# Changing an antibody Fv against ribosomal protein uL3c

The target is large ribosomal subunit protein uL3c (RPL3) from Bigelowiella natans.

Target sequence: AAAARASSSALVALPGGRMIEVPHMTKDYRDVKVCSRQRKWEIREHMRDPIKMGLMGTKAGMTTYYDDEGIAHPVTVIALEAGNVVTQVKTKETDGYDAVQLAYKETRDRTIPWPERQHLRKHGNVKAMKHLKEFKIADVSEFTPGQQLKAEELFEVGDLVDVSGTSSGKGFQGSIRRWGMKRGPMSHGSKSHRQHGSIGCSATPSRVYKGLKMAGRMGNERKTVKKLPVMMVNDEEKYIVVRGSVPGKKGTIVELRPTKIVGKHC

Starting heavy (HC) and light (LC) chains, each numbered sequentially: VH: QVQLVQSGAEVKKPGASVKVSCKASGYTFTDYYMHWVRQAPGQGLEWMGYINPTGGYEKYNEKFKGKATMTSDTSASTAYMELSSLRSDDTAVYYCARGDLWEGYFDYWGQGTTVTVSS VL: DIVMTQSPSTLSASVGDRVTITCKASQSIDSYVAWYQQKPGKAPKLLISDASSLQSGVPSRFSGSGSGTEFTLTISSLQPDDFATYFCQQYDESPYTFGQGTKLEIK

No binder here has been made or tested; structures and outcomes alike are computed.

## Variant 1

Q: Does the HC D100E/E103S plus LC Q55E variant bind the target less well than the starting sequence?

A: Probably yes, by prediction. HC E100 in CDR-H3 keeps the aspartate's salt bridge to target R121. HC S103 grazes target K127 as well as D109, and LC position 55 has no lasting contact either way. These contacts do not explain a loss. The start remains the parent sequence.

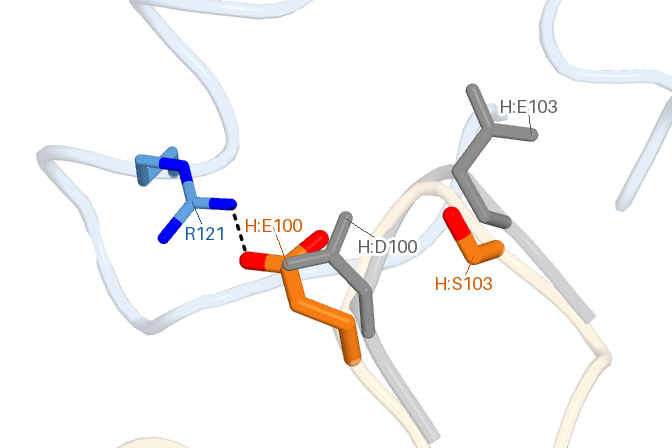
HC D100E/E103S with target R121, showing old side chains in gray, new ones in orange and target residues in blue. Each close-up shows one of several predicted models, with close polar atoms joined by dashes; the description keeps to bonds found in a majority of the models.

## Variant 2

Q: Relative to the parent sequence, is HC D100E plus LC S28D a tighter or a looser binder?

A: Tighter, as modelled. HC E100 again pairs with target R121. In CDR-L1, LC D28 brushes target R110, which the serine does not steadily reach. Extra negative charge near that arginine may help, though neither change is tried alone. Both carry forward.

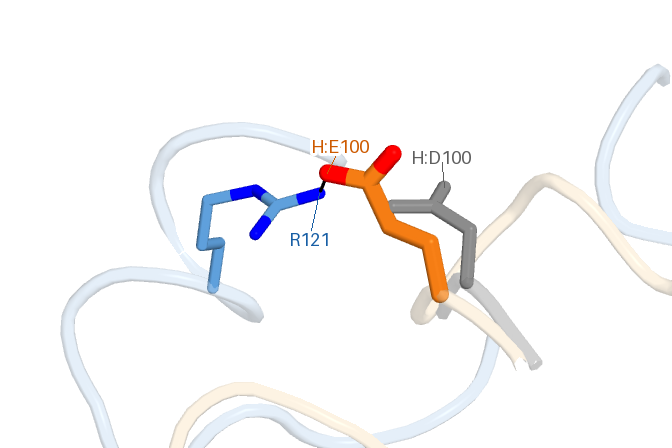
HC D100E with target R121.

## Variant 3

Q: Would HC W102Y/E103S plus LC D28S be considered affinity-maturing?

A: No, it probably erodes predicted affinity. Like the tryptophan, HC Y102 rests against target D109, R117 and R121. It also reaches target K127 and A128 and hydrogen-bonds to the backbone of R117 and V126. HC S103 skims target D109, and LC S28 stays at the edge of target R110. The richer contacts leave the decline unexplained, and the parent sequence stands.

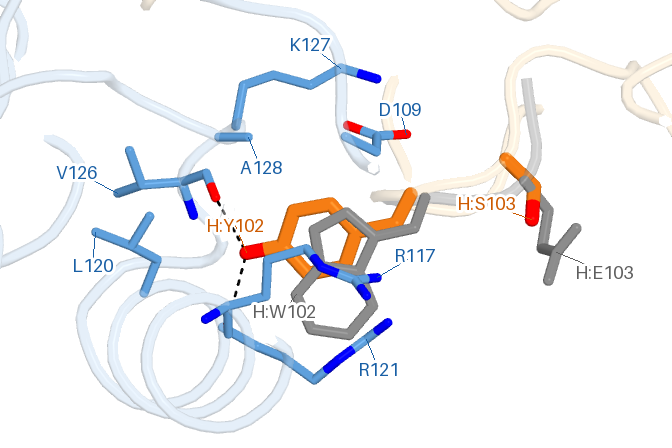
HC W102Y/E103S with target D109, R117, R121 and V126 through A128.

## Variant 4

Q: Does HC E103S plus LC D28S bind less well than the parent sequence?

A: No, it is predicted to bind about as well. HC S103 gains glancing contact with target D109 and K127, while LC S28 loses touch with target R110. Both positions are peripheral, which may be why little shifts. Neither change is kept.

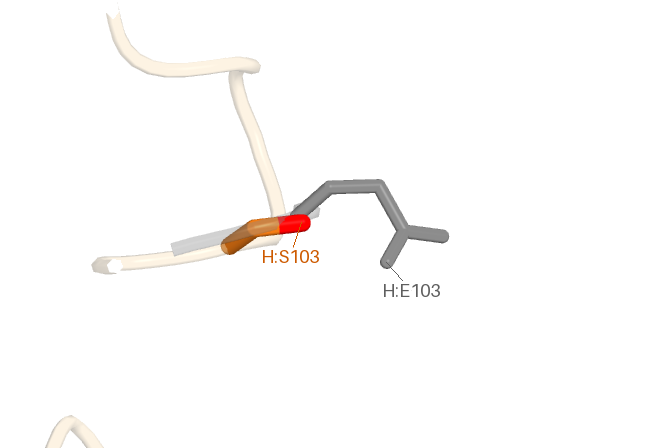
HC E103S, with no target residue near enough to draw.

## Variant 5

Q: Is HC T54F/W102N a tighter or a looser binder than the parent sequence?

A: Far looser, by prediction. In the parent sequence, HC T54 in CDR-H2 lies against target G124, and HC W102 covers target D109, R117 and R121. The variant cannot be placed reliably. Phenylalanine may crowd the target loop, or asparagine may be too small to replace an aromatic ring. Both are dropped.

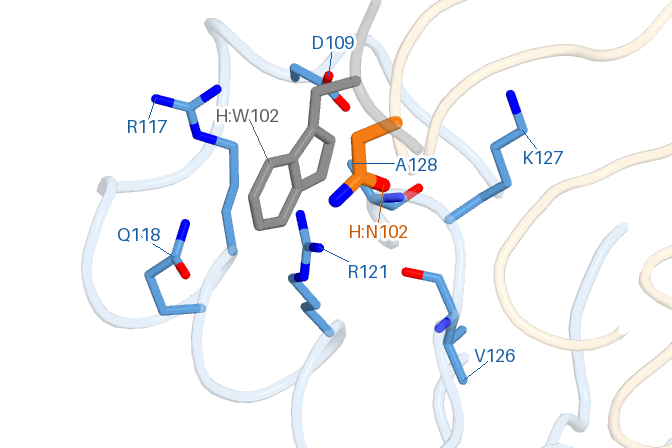
HC W102N with target D109, R117, Q118, R121 and V126 through A128.

## Variant 6

Q: Would HC Y33D/L101H count as affinity-maturing?

A: No, computed affinity falls sharply. HC Y33 in CDR-H1 hydrogen-bonds to the backbone of target N125 and K127, while HC L101 nestles against target R121 and N125 through K127. The variant has no trustworthy bound structure, but swapping a ring and a hydrophobic side chain for more polar ones plausibly spoils this fit. The parent sequence stays.

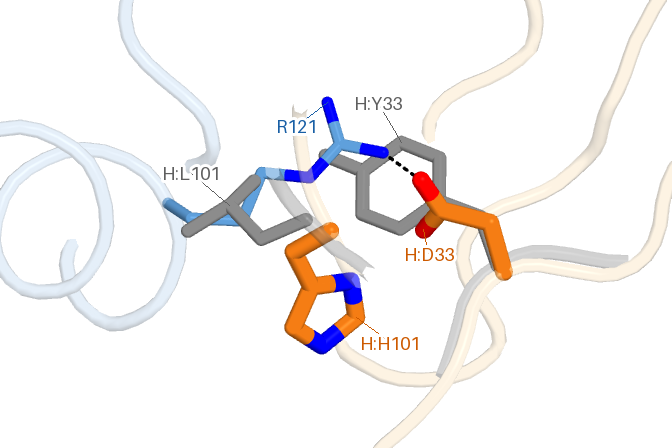
HC Y33D/L101H with target R121, the old binder overlaid on the new pose.

## Variant 7

Q: Does HC W102Y plus LC D28S/S94T bind less well than the parent sequence?

A: No, it is predicted to bind slightly better. HC Y102 again adds contact with target K127 and A128 and hydrogen bonds to the R117 and V126 backbone. LC positions 28 and 94 only graze target R110 and E106, respectively, before and after. Tyrosine's ring and hydroxyl seem suited to this site, but variant 3 has the same tyrosine contacts and probably loses ground, so they cannot alone explain the gain. All three changes carry forward.

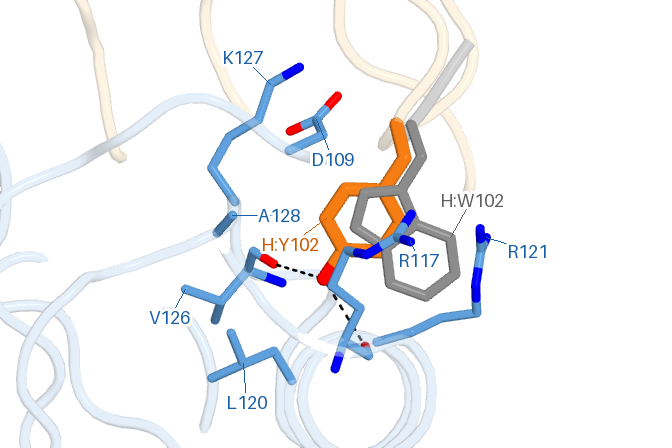
HC W102Y with target D109, R117, R121 and V126 through A128.

## Variant 8

Q: Relative to the parent sequence, is HC K59R tighter or looser?

A: Neither; predicted affinity roughly matches. This CDR-H2 residue keeps its salt bridge to target E106 but now leans on target A82 instead of E106. Salt bridges also appear between HC E58 and target K150 and between LC E93 and target R108, without evident benefit. Either positive side chain seems to serve, and lysine stays.

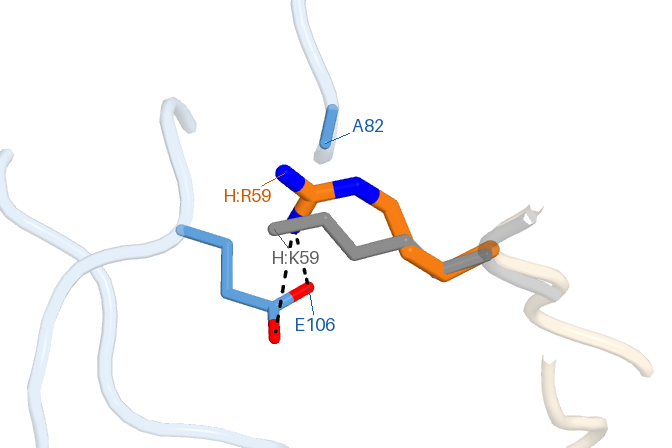
HC K59R with target A82 and E106.

## Variant 9

Q: Would HC L101M/Y102H be considered affinity-maturing?

A: No, it greatly erodes modelled affinity. HC M101 retains only target R121, giving up N125 through K127. HC H102 takes up contacts with that loop but leaves target D109, R117 and A128. Elsewhere, LC S31 gains a hydrogen bond to target R110, but LC D92 loses its salt bridge there, and HC E103 nears the like-charged target D109. CDR-H3 appears to settle into a poorer fit, and the variant is discarded.

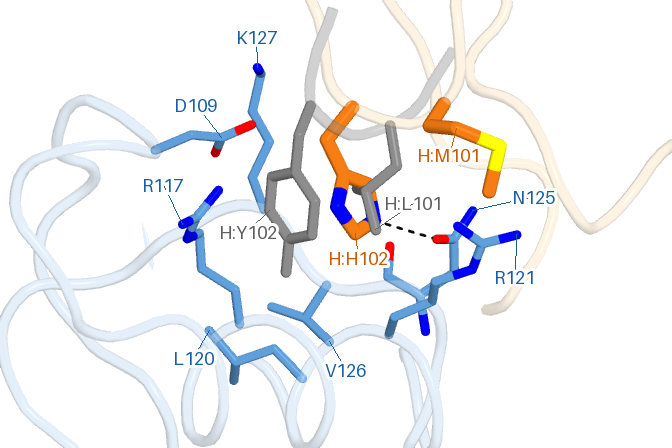
HC L101M/Y102H with target D109, R117, R121 and N125 through K127.

## Variant 10

Q: Does HC K65R plus LC S28D bind less well than the parent sequence?

A: No, slightly better binding is predicted. LC D28 turns a faint contact with target R110 into a backbone hydrogen bond. In the framework, HC K65 skims target E236 and K238, whereas HC R65 lies against target R18 despite their shared positive charge. Either new contact could contribute, and both changes carry forward.

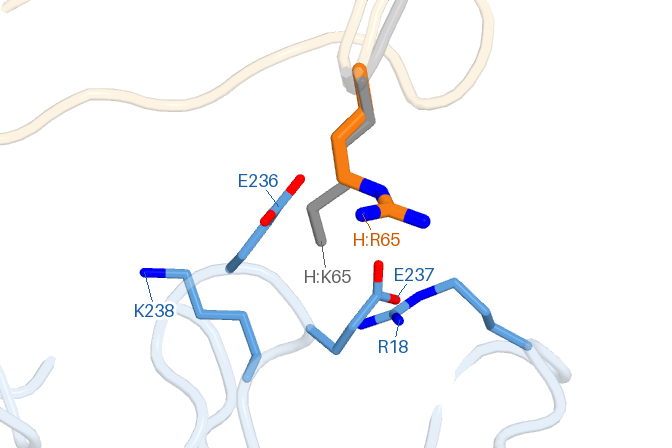
HC K65R with target R18, E236, E237 and K238.

## Variant 11

Q: Is HC D31E/E103S plus LC T94S tighter or looser than the parent sequence?

A: Neither; computed affinity is about equal. HC E31 in CDR-H1 preserves the backbone hydrogen bond to target N125, which plausibly depends little on side-chain length. HC S103 and LC S94 only brush the target, and HC Y57 gains contact with target Q148. Nothing is adopted.

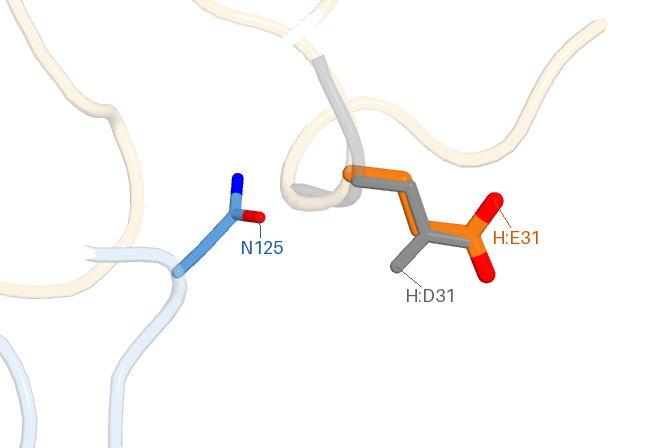
HC D31E with target N125.

## Variant 12

Q: Would HC K59R/E103S plus LC T94S count as affinity-maturing?

A: No, predicted affinity stays about flat. HC R59 reproduces lysine's contact with target A82 and salt bridge to E106, again suggesting that charge is what matters here. HC S103 picks up a marginal contact with target D109, LC S94 drops one with target E106, and HC Y57 meets target Q148. The parent sequence is retained.

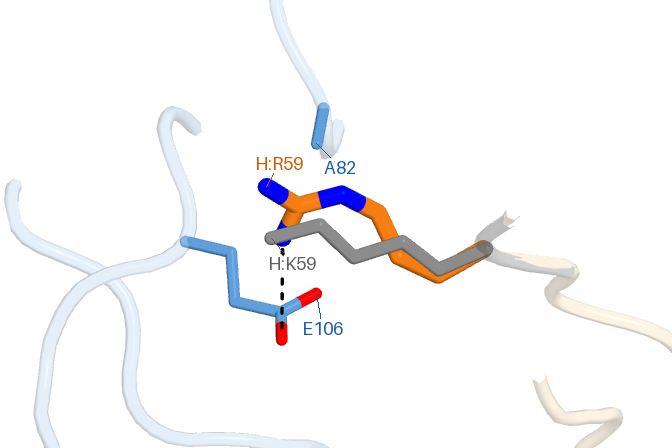
HC K59R with target A82 and E106.

## Variant 13

Q: Does HC Y33H/E100Y bind less well than the parent sequence?

A: Yes, far less well by prediction. The smaller HC H33 loses tyrosine's hydrogen bond to the target K127 backbone and its snug fit against N125. Neutral HC Y100 trades the salt bridge with target R121 for a hydrogen bond. Some contacts form elsewhere, but HC G55 and Y57 lose hydrogen bonds to target Q148 and E106. Either change could be responsible, and neither is kept.

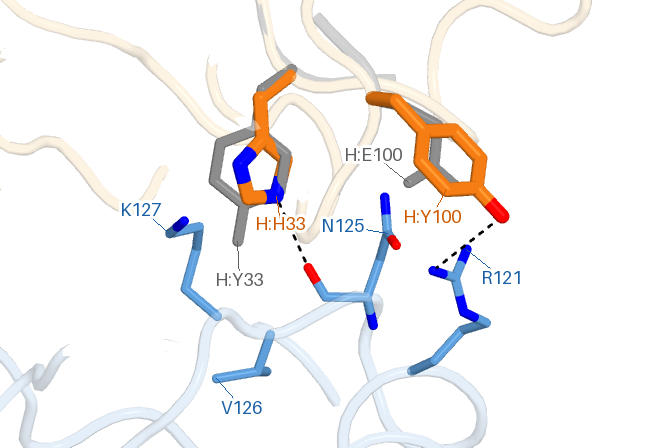
HC Y33H/E100Y with target R121 and N125 through K127.

## Variant 14

Q: Relative to the parent sequence, is HC G55S a tighter or a looser binder?

A: Far looser, as modelled. HC G55 in CDR-H2 forms a backbone-to-backbone hydrogen bond with target Q148, and with serine no dependable binding arrangement emerges. Having no side chain, glycine may permit a turn or a close approach that serine hinders. Glycine stays.

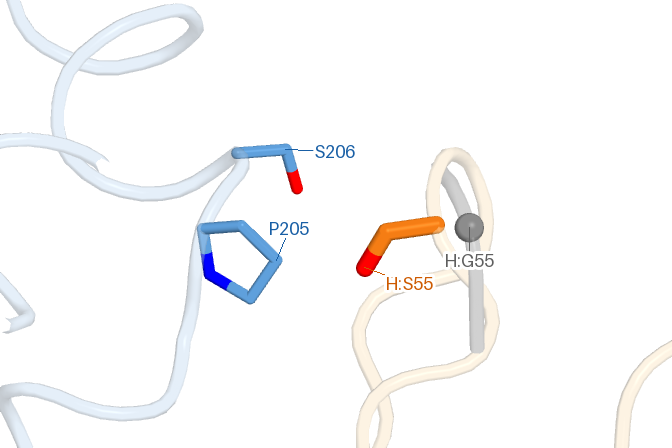
HC G55S with target P205 and S206, the old binder overlaid on the new pose.

## The resulting design

Variant 10 is the best overall and is predicted to bind far better than the start, from which it differs by HC K65R/D100E/W102Y and LC S28D/S94T.

Final sequence: VH: QVQLVQSGAEVKKPGASVKVSCKASGYTFTDYYMHWVRQAPGQGLEWMGYINPTGGYEKYNEKFRGKATMTSDTSASTAYMELSSLRSDDTAVYYCARGELYEGYFDYWGQGTTVTVSS VL: DIVMTQSPSTLSASVGDRVTITCKASQDIDSYVAWYQQKPGKAPKLLISDASSLQSGVPSRFSGSGSGTEFTLTISSLQPDDFATYFCQQYDETPYTFGQGTKLEIK

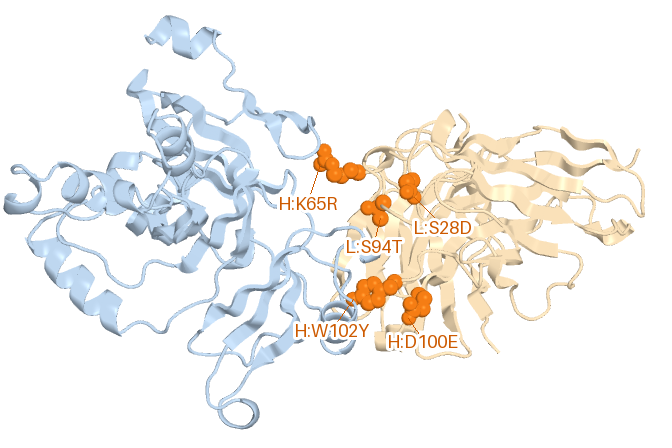
The final complex, with the target pale blue, the binder pale orange and side chains that differ from the start as orange spheres.

## What does this target want from a binder?

The predictions favor acidic side chains facing the target's arginines: HC E100 at R121, LC D28 and D30 at R110, and LC D92 at R108 and R110. Target E106 suits lysine or arginine at HC 59, alongside hydrogen bonds from HC Y50 and Y57.

They also favor a close fit to the target's G124 to A128 loop and neighboring helix. That means tyrosine at HC 33, asparagine at HC 52, hydrophobic leucine at HC 101 and a large aromatic ring, tyrosine or tryptophan, at HC 102. HC 31, HC 103 and LC 94 appear more tolerant.

The clearest thing to avoid is replacing HC G55, where serine alone causes a large predicted loss. Paired changes also argue against smaller polar residues at HC 33 or 102, replacing HC L101, removing the charge at HC 100 or adding bulk at HC 54, though their separate costs are unknown.